User: The target is an Anopheles TsetseEP domain-containing protein: MMTKWLLVLGAFGSIVLYGASVECFLVEYQDELANISSLVVRDVSGSWAENNQLNGMLNRMILTEVAERTIEMRRRDEYIADLLREERDSLSDACVQFLEQYYTFYRSTWGVDLSNCVRYAYQDLDYDTFARFRPQASSAQRIIKTATYQVVRTLSMSDIFDWVKIREKLDEELQSYRATWSSYETTLREELDRHGDIASGTMGVLEQCIERALVDQQVDIEVMEDDIQTNCDGMAKVANKAGK

The starting design is a 68-residue minibinder: MSENAVIEELIEALQEVIDEIEEKGKLSLKMHMRLLRAVRRLKKAGDDNEIIVELAKAFIEYLEKNYL

Structure prediction before any mutation:
Amino acid sequence: MMTKWLLVLGAFGSIVLYGASVECFLVEYQDELANISSLVVRDVSGSWAENNQLNGMLNRMILTEVAERTIEMRRRDEYIADLLREERDSLSDACVQFLEQYYTFYRSTWGVDLSNCVRYAYQDLDYDTFARFRPQASSAQRIIKTATYQVVRTLSMSDIFDWVKIREKLDEELQSYRATWSSYETTLREELDRHGDIASGTMGVLEQCIERALVDQQVDIEVMEDDIQTNCDGMAKVANKAGK
Amino acid sequence: MSENAVIEELIEALQEVIDEIEEKGKLSLKMHMRLLRAVRRLKKAGDDNEIIVELAKAFIEYLEKNYL
């Protein structure tokens, strides 16, 4: 890329000494720009790698917590299903029918409640962590294109015989490129640090959400246990009245 | 049991997806299809898996949004 426009500049310069001076400076500037751009690419890639590692850790923590709690929720589900099966013959037909409808309805909500906890955790992470980091990392990568464009623009709009002025403009642009990158590098570091702090809070909220879902399941199970022990008390009284 | 084997496959697939995301920052087509097949098998294995199917959907929705 830089080699082609250096050749174009050489085609316009017919004074050997003057043209050689401009080409030497432009090669020097090309090398400097390439060095900075290489550091930008490396640092952005490193920031992406660190972001990926943090996200991997968070996903493992969420999966582990949910898997452990799912095992507990299934154990409680099996317990109440087995209890209903074992006590079936000691219950009125009306009580069995009521308990099976009750169980079927609430069992469907237990899974939804737990999965919503995961969805809420991911919504929190998606908004606070991914939505903020990705635009900054993408914008940082665009700095390279902007710097390259400014060089081309400066050369195309300048008097090629005034190499002192061209050099001054390119030096200013190089300093601006370094300063812009330093600012983005600071911003990316800040977003990665904030990401870690939010992740810790998200896990706390997740754990509380899951515990509430398990408490709600236990309440539903205790209602069914009580109805099993009393043959659905109100239904037993109604059945006894009707069937005598 | 066939049901336990399907559940184990789903968990294993999720762990491998998380490893891939940590290493590469993206979800490959191969691993995406593996997750979808595991969920489909879990749904076919019985209604008893509803809790796990809903959890798998939550993970897959997040992964599809952020890593495809």

How does it sit?

Advisor: Its first and third helices lie against target helices, with a hydrophobic middle and salt bridges around it. Every structure and binding outcome here is computed rather than measured.

User: Does the binder swap pair L14W/Y67H gain or lose affinity?

Advisor: L14 touches target L63; Y67 hydrogen-bonds to target N55 and contacts F130. Predicted affinity drops sharply against the reference, meaning the best design so far. No reliable pose emerges, and neither swap can be singled out.

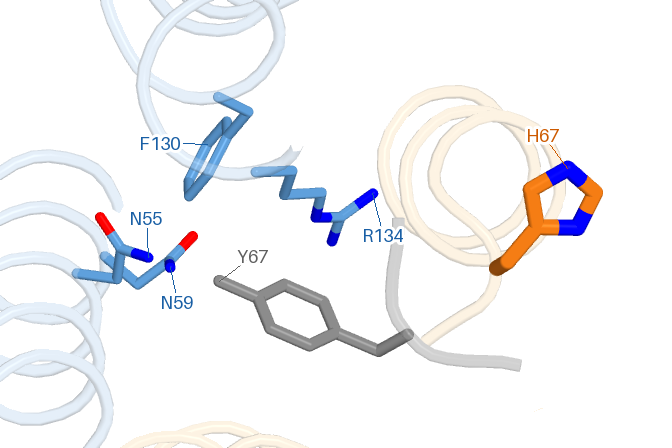
Y67H overlaid on the earlier pose, old side chain gray, new orange, and target N55 and F130 blue. The close-ups each come from a single predicted structure, whose polar contacts are dashed; the text follows the consensus of the predictions, so the two can differ.

User: Is G25S/I51V deleterious to binding?

Advisor: Loop residue G25 grazes target N52, while I51 meets target M73 and G111. The pair is predicted to be deleterious. Placement is uncertain, but lost flexibility or reduced packing could contribute.

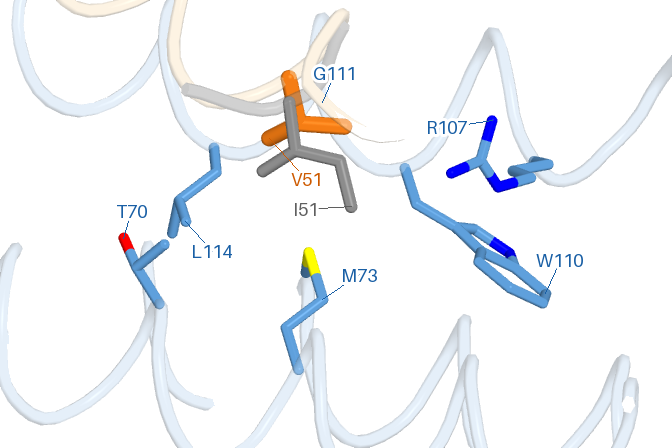
I51V overlaid on the earlier pose, with target M73 and G111.

User: Would E50N/F59L mature affinity?

Advisor: E50 touches target S108; F59 nestles among target I62, L63, V118 and Y122. Modelled affinity erodes, leaving no dependable pose. Leucine may underfill that hydrophobic patch, though its effect is not isolated.

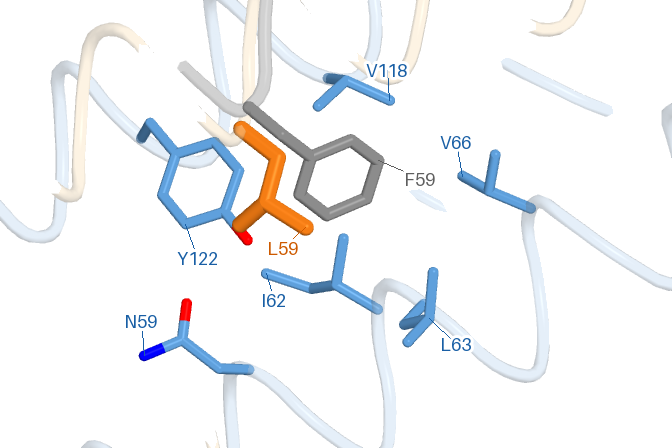
F59L with target I62, L63, V118 and Y122.

User: Does A58S gain or lose affinity?

Advisor: A58, on helix 3, rests against target V118 and R119. The variant loses much predicted affinity and cannot be placed confidently. A hydroxyl probably suits this nonpolar contact poorly.

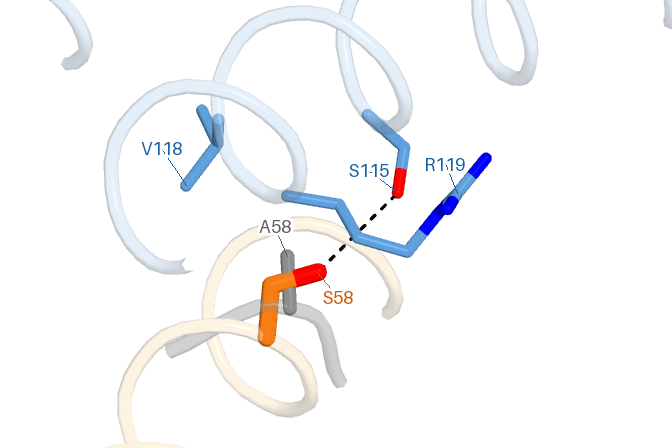
A58S with target S115, V118 and R119.

User: Is N4D deleterious?

Advisor: N4, on helix 1, has no stable target contact. The swap is predicted to be highly advantageous and enters the reference. D4 forms a salt bridge with target R74, suggesting that charge pairing helps seat the binder.

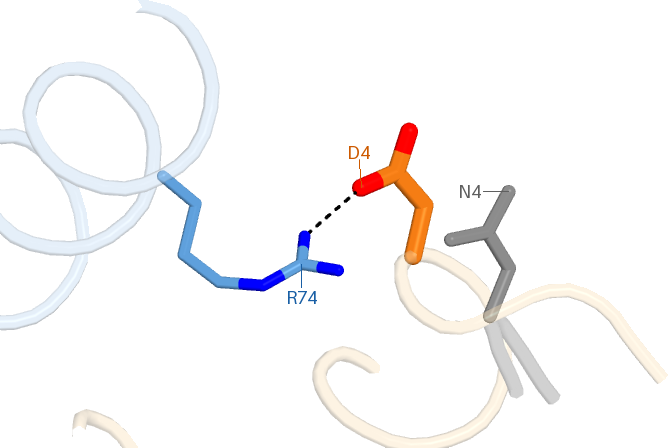
N4D with target R74, the old binder overlaid on the new pose.

User: Would E3S/L63F be affinity-maturing?

Advisor: E3 pairs with target R74 but lies near negative E78; binder L63 has no steady partner. Computed affinity matures, and both swaps carry forward. S3 grazes target R74, and F63 brushes target N59 and Y122. Relieved repulsion may contribute.

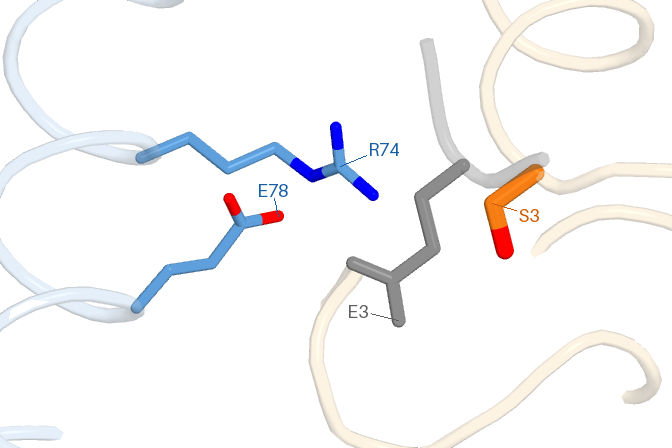
E3S with target R74 and E78.

User: Does I21N/N66E gain or lose affinity?

Advisor: I21 skims target N52 and N59; N66 contacts target F130 and makes a backbone hydrogen bond to R134. The predicted loss is large, with no trustworthy pose. Glutamate might repel target D126, but I21N could also matter.

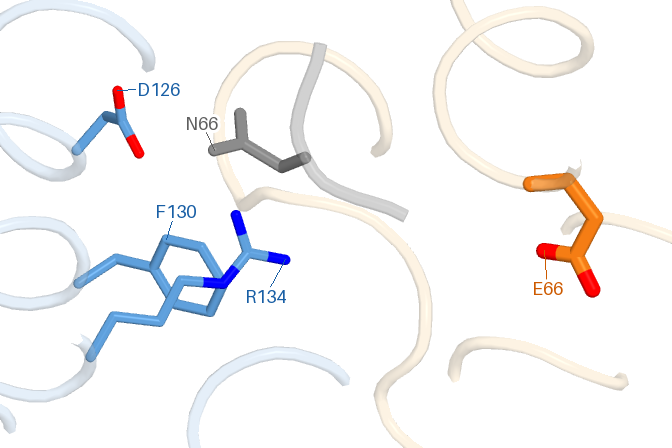
N66E overlaid on the earlier pose, with target D126, F130 and R134.

User: Does E22D/I52L harm binding?

Advisor: E22 touches target Q53 and G56 and pairs with R60; I52 lies against target T70 and R74. The swaps are modelled as deleterious. D22 keeps the bridge, but L52 only brushes its partners and binder D4 loses its bridge. Looser packing may be responsible.

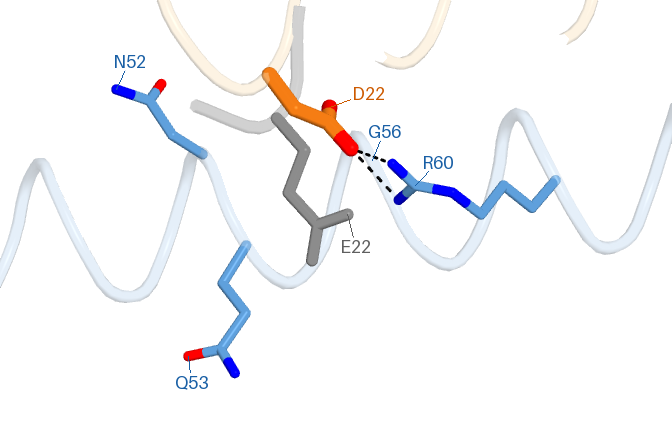
E22D with target Q53, G56 and R60.

User: Would I51D/A58I mature affinity?

Advisor: I51 contacts target M73 and G111; A58 contacts target S115, V118 and R119. Predicted affinity matures, making this the reference. D51 makes only glancing contacts, while I58 additionally reaches target Y122. Fuller packing along helix 3 may outweigh the salt bridges lost by binder D4 and E50.

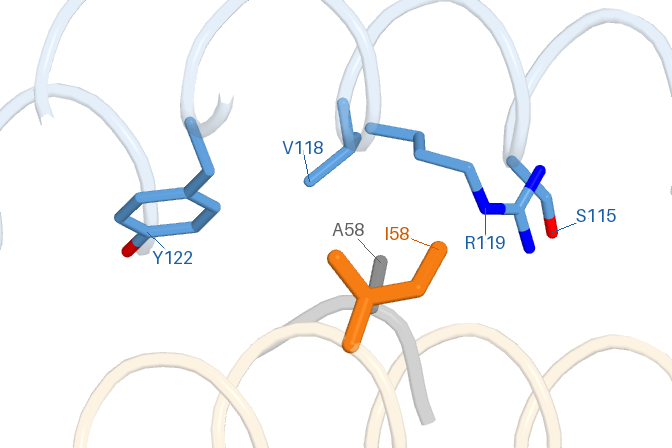
A58I with target S115, V118, R119 and Y122.

User: Does I52T gain or lose affinity?

Advisor: I52 leans on target T70 and R74. Expected affinity is roughly conserved, so the reference stays. T52 hydrogen-bonds to target R74, perhaps offsetting lost packing.

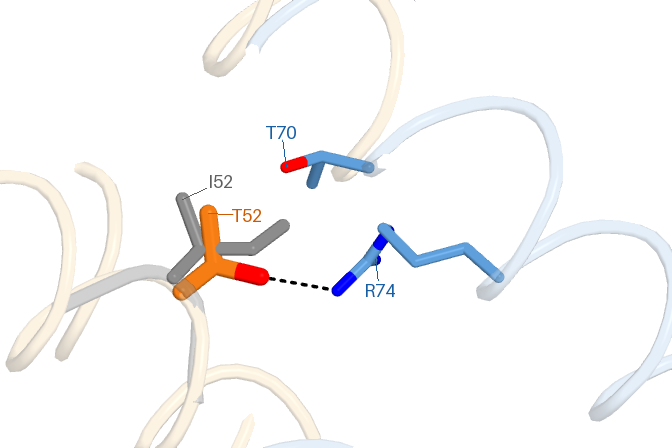
I52T with target T70 and R74.

User: Is L55I/I58A deleterious?

Advisor: L55 meets target V66, L114, S115 and V118; I58 spans target S115, V118, R119 and Y122. This trial is predicted to be about neutral and is not kept. I55 shifts toward target T70, and A58 loses target Y122. A bridge gained between binder E61 and target R119 may compensate.

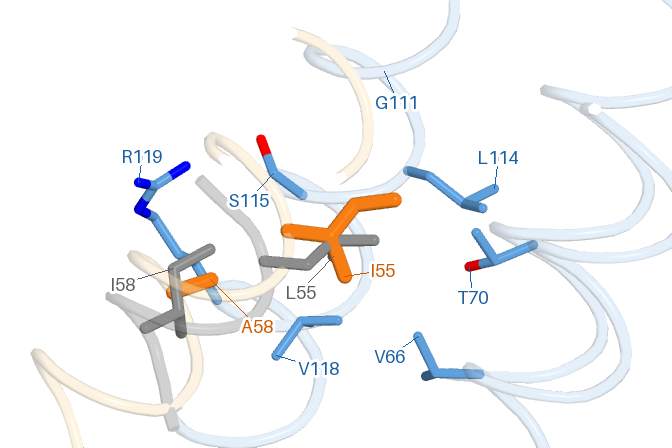
L55I/I58A with target V66, T70, L114 and V118.

User: Would E54D/Y62K be affinity-maturing?

Advisor: E54 grazes target S115; Y62 lies against target Y122 and F130. Computed affinity erodes. D54 still grazes its partner, while K62 bridges to target D126 but leaves F130, and binder L55 and I58 lose some packing. The charge pair seemingly cannot replace the aromatic ring, though E54D may contribute.

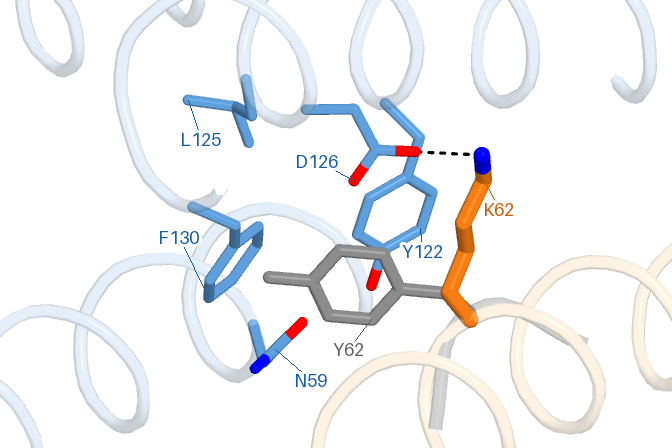
Y62K with target Y122, D126 and F130.

User: Does E22L gain or lose affinity?

Advisor: E22, on helix 1, touches target G56 and bridges to R60. Predicted affinity falls steeply. L22 contacts target Q53, G56 and M57 but not R60, so losing that arginine is a likely cost.

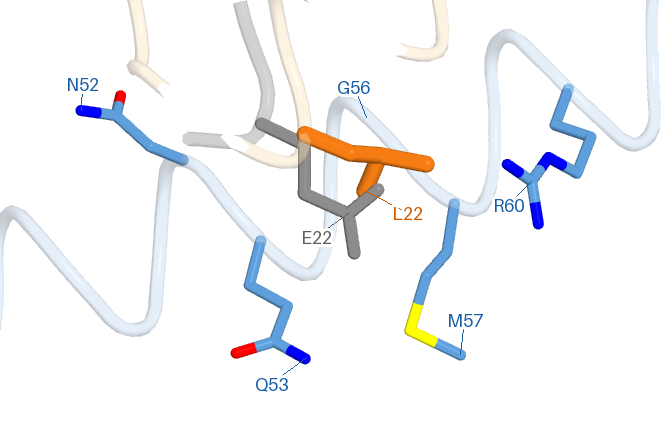
E22L with target Q53, G56, M57 and R60.

User: Is E22Y/F59M deleterious?

Advisor: E22 holds target G56 and R60; F59 fills the patch around target L63 and V118. The pair is modelled as roughly neutral, leaving the reference unchanged. Y22 lies against target Q53, G56, M57 and R60; M59 retains only target L63 and Y122. Unlike leucine, tyrosine reaches the arginine, possibly substituting for the bridge.

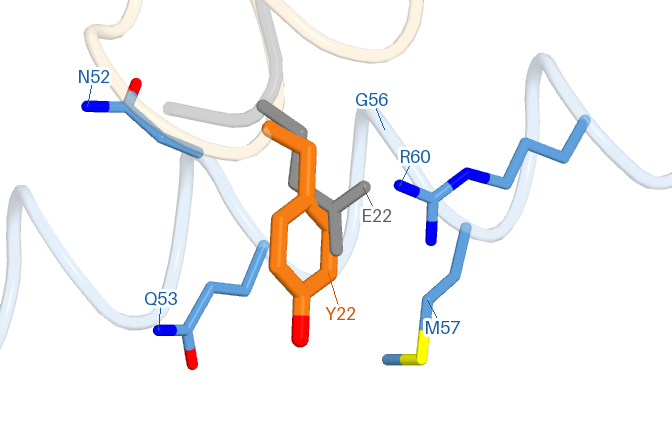
E22Y with target Q53, G56, M57 and R60.

User: Would E22K/D51Q mature affinity?

Advisor: E22 pairs with target R60; D51 skims target R74, G111 and S115. Expected affinity erodes severely, and the pose is unresolved. Lysine may repel target R60, although D51Q also removes a negative charge.

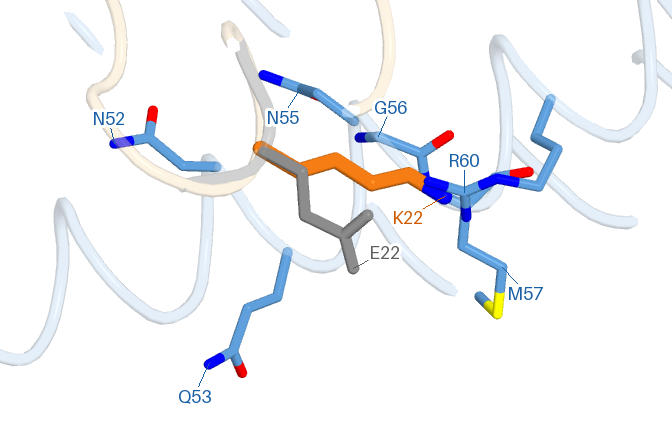
E22K overlaid on the earlier pose, with target G56 and R60.

User: Does I21L/E22R gain or lose affinity?

Advisor: I21 brushes target N52, and E22 bridges to target R60. Predicted affinity drops greatly, without a reliable pose. Repulsion between arginines is plausible, but this trial does not isolate it.

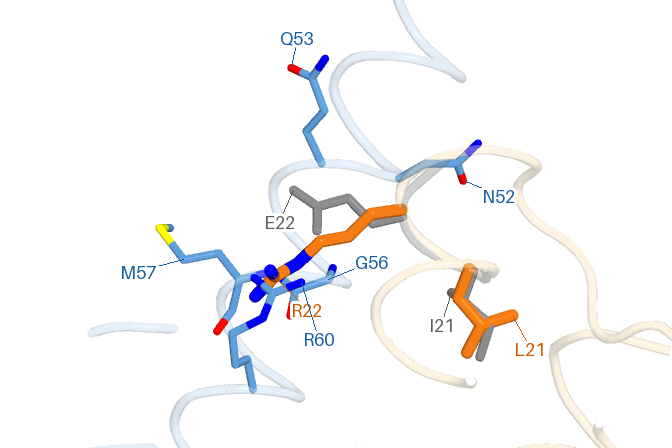
I21L/E22R overlaid on the earlier pose, with target N52 and R60.

User: Which design is best overall?

Advisor: The one carrying E3S/N4D/I51D/A58I/L63F, predicted to bind far better than the start, with a confidently modelled interface: MSSDAVIEELIEALQEVIDEIEEKGKLSLKMHMRLLRAVRRLKKAGDDNEDIVELAKIFIEYFEKNYL

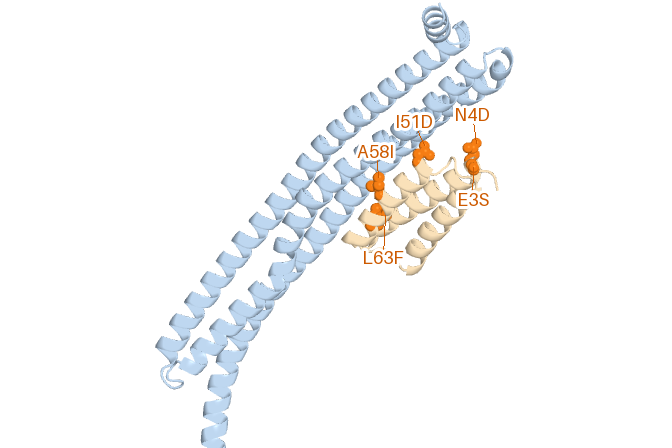
The final complex, target pale blue and binder pale orange, with changed side chains as orange spheres.

User: What does this target want from a binder?

Advisor: The predictions favor a hydrophobic middle: binder L14 and I18 against target L63, and binder L55, I58 and F59 around target V118. Alanine can also serve at binder position 58, and either isoleucine or threonine at 52. Aromatic binder Y62 and Y67 cover target F130.

Around that, they favor complementary charges: binder D19 and E22 facing target R60, and binder K65 facing target D126. Aspartate at binder position 4 helps when introduced, although its bridge does not persist, and tyrosine at 22 is tolerated alongside F59M.

The clearest binder swaps to avoid are A58S and E22L. Positive charge at 22, leucine at 59, lysine at 62 and glutamate at 66 also look unfavorable, but that evidence comes only from paired swaps.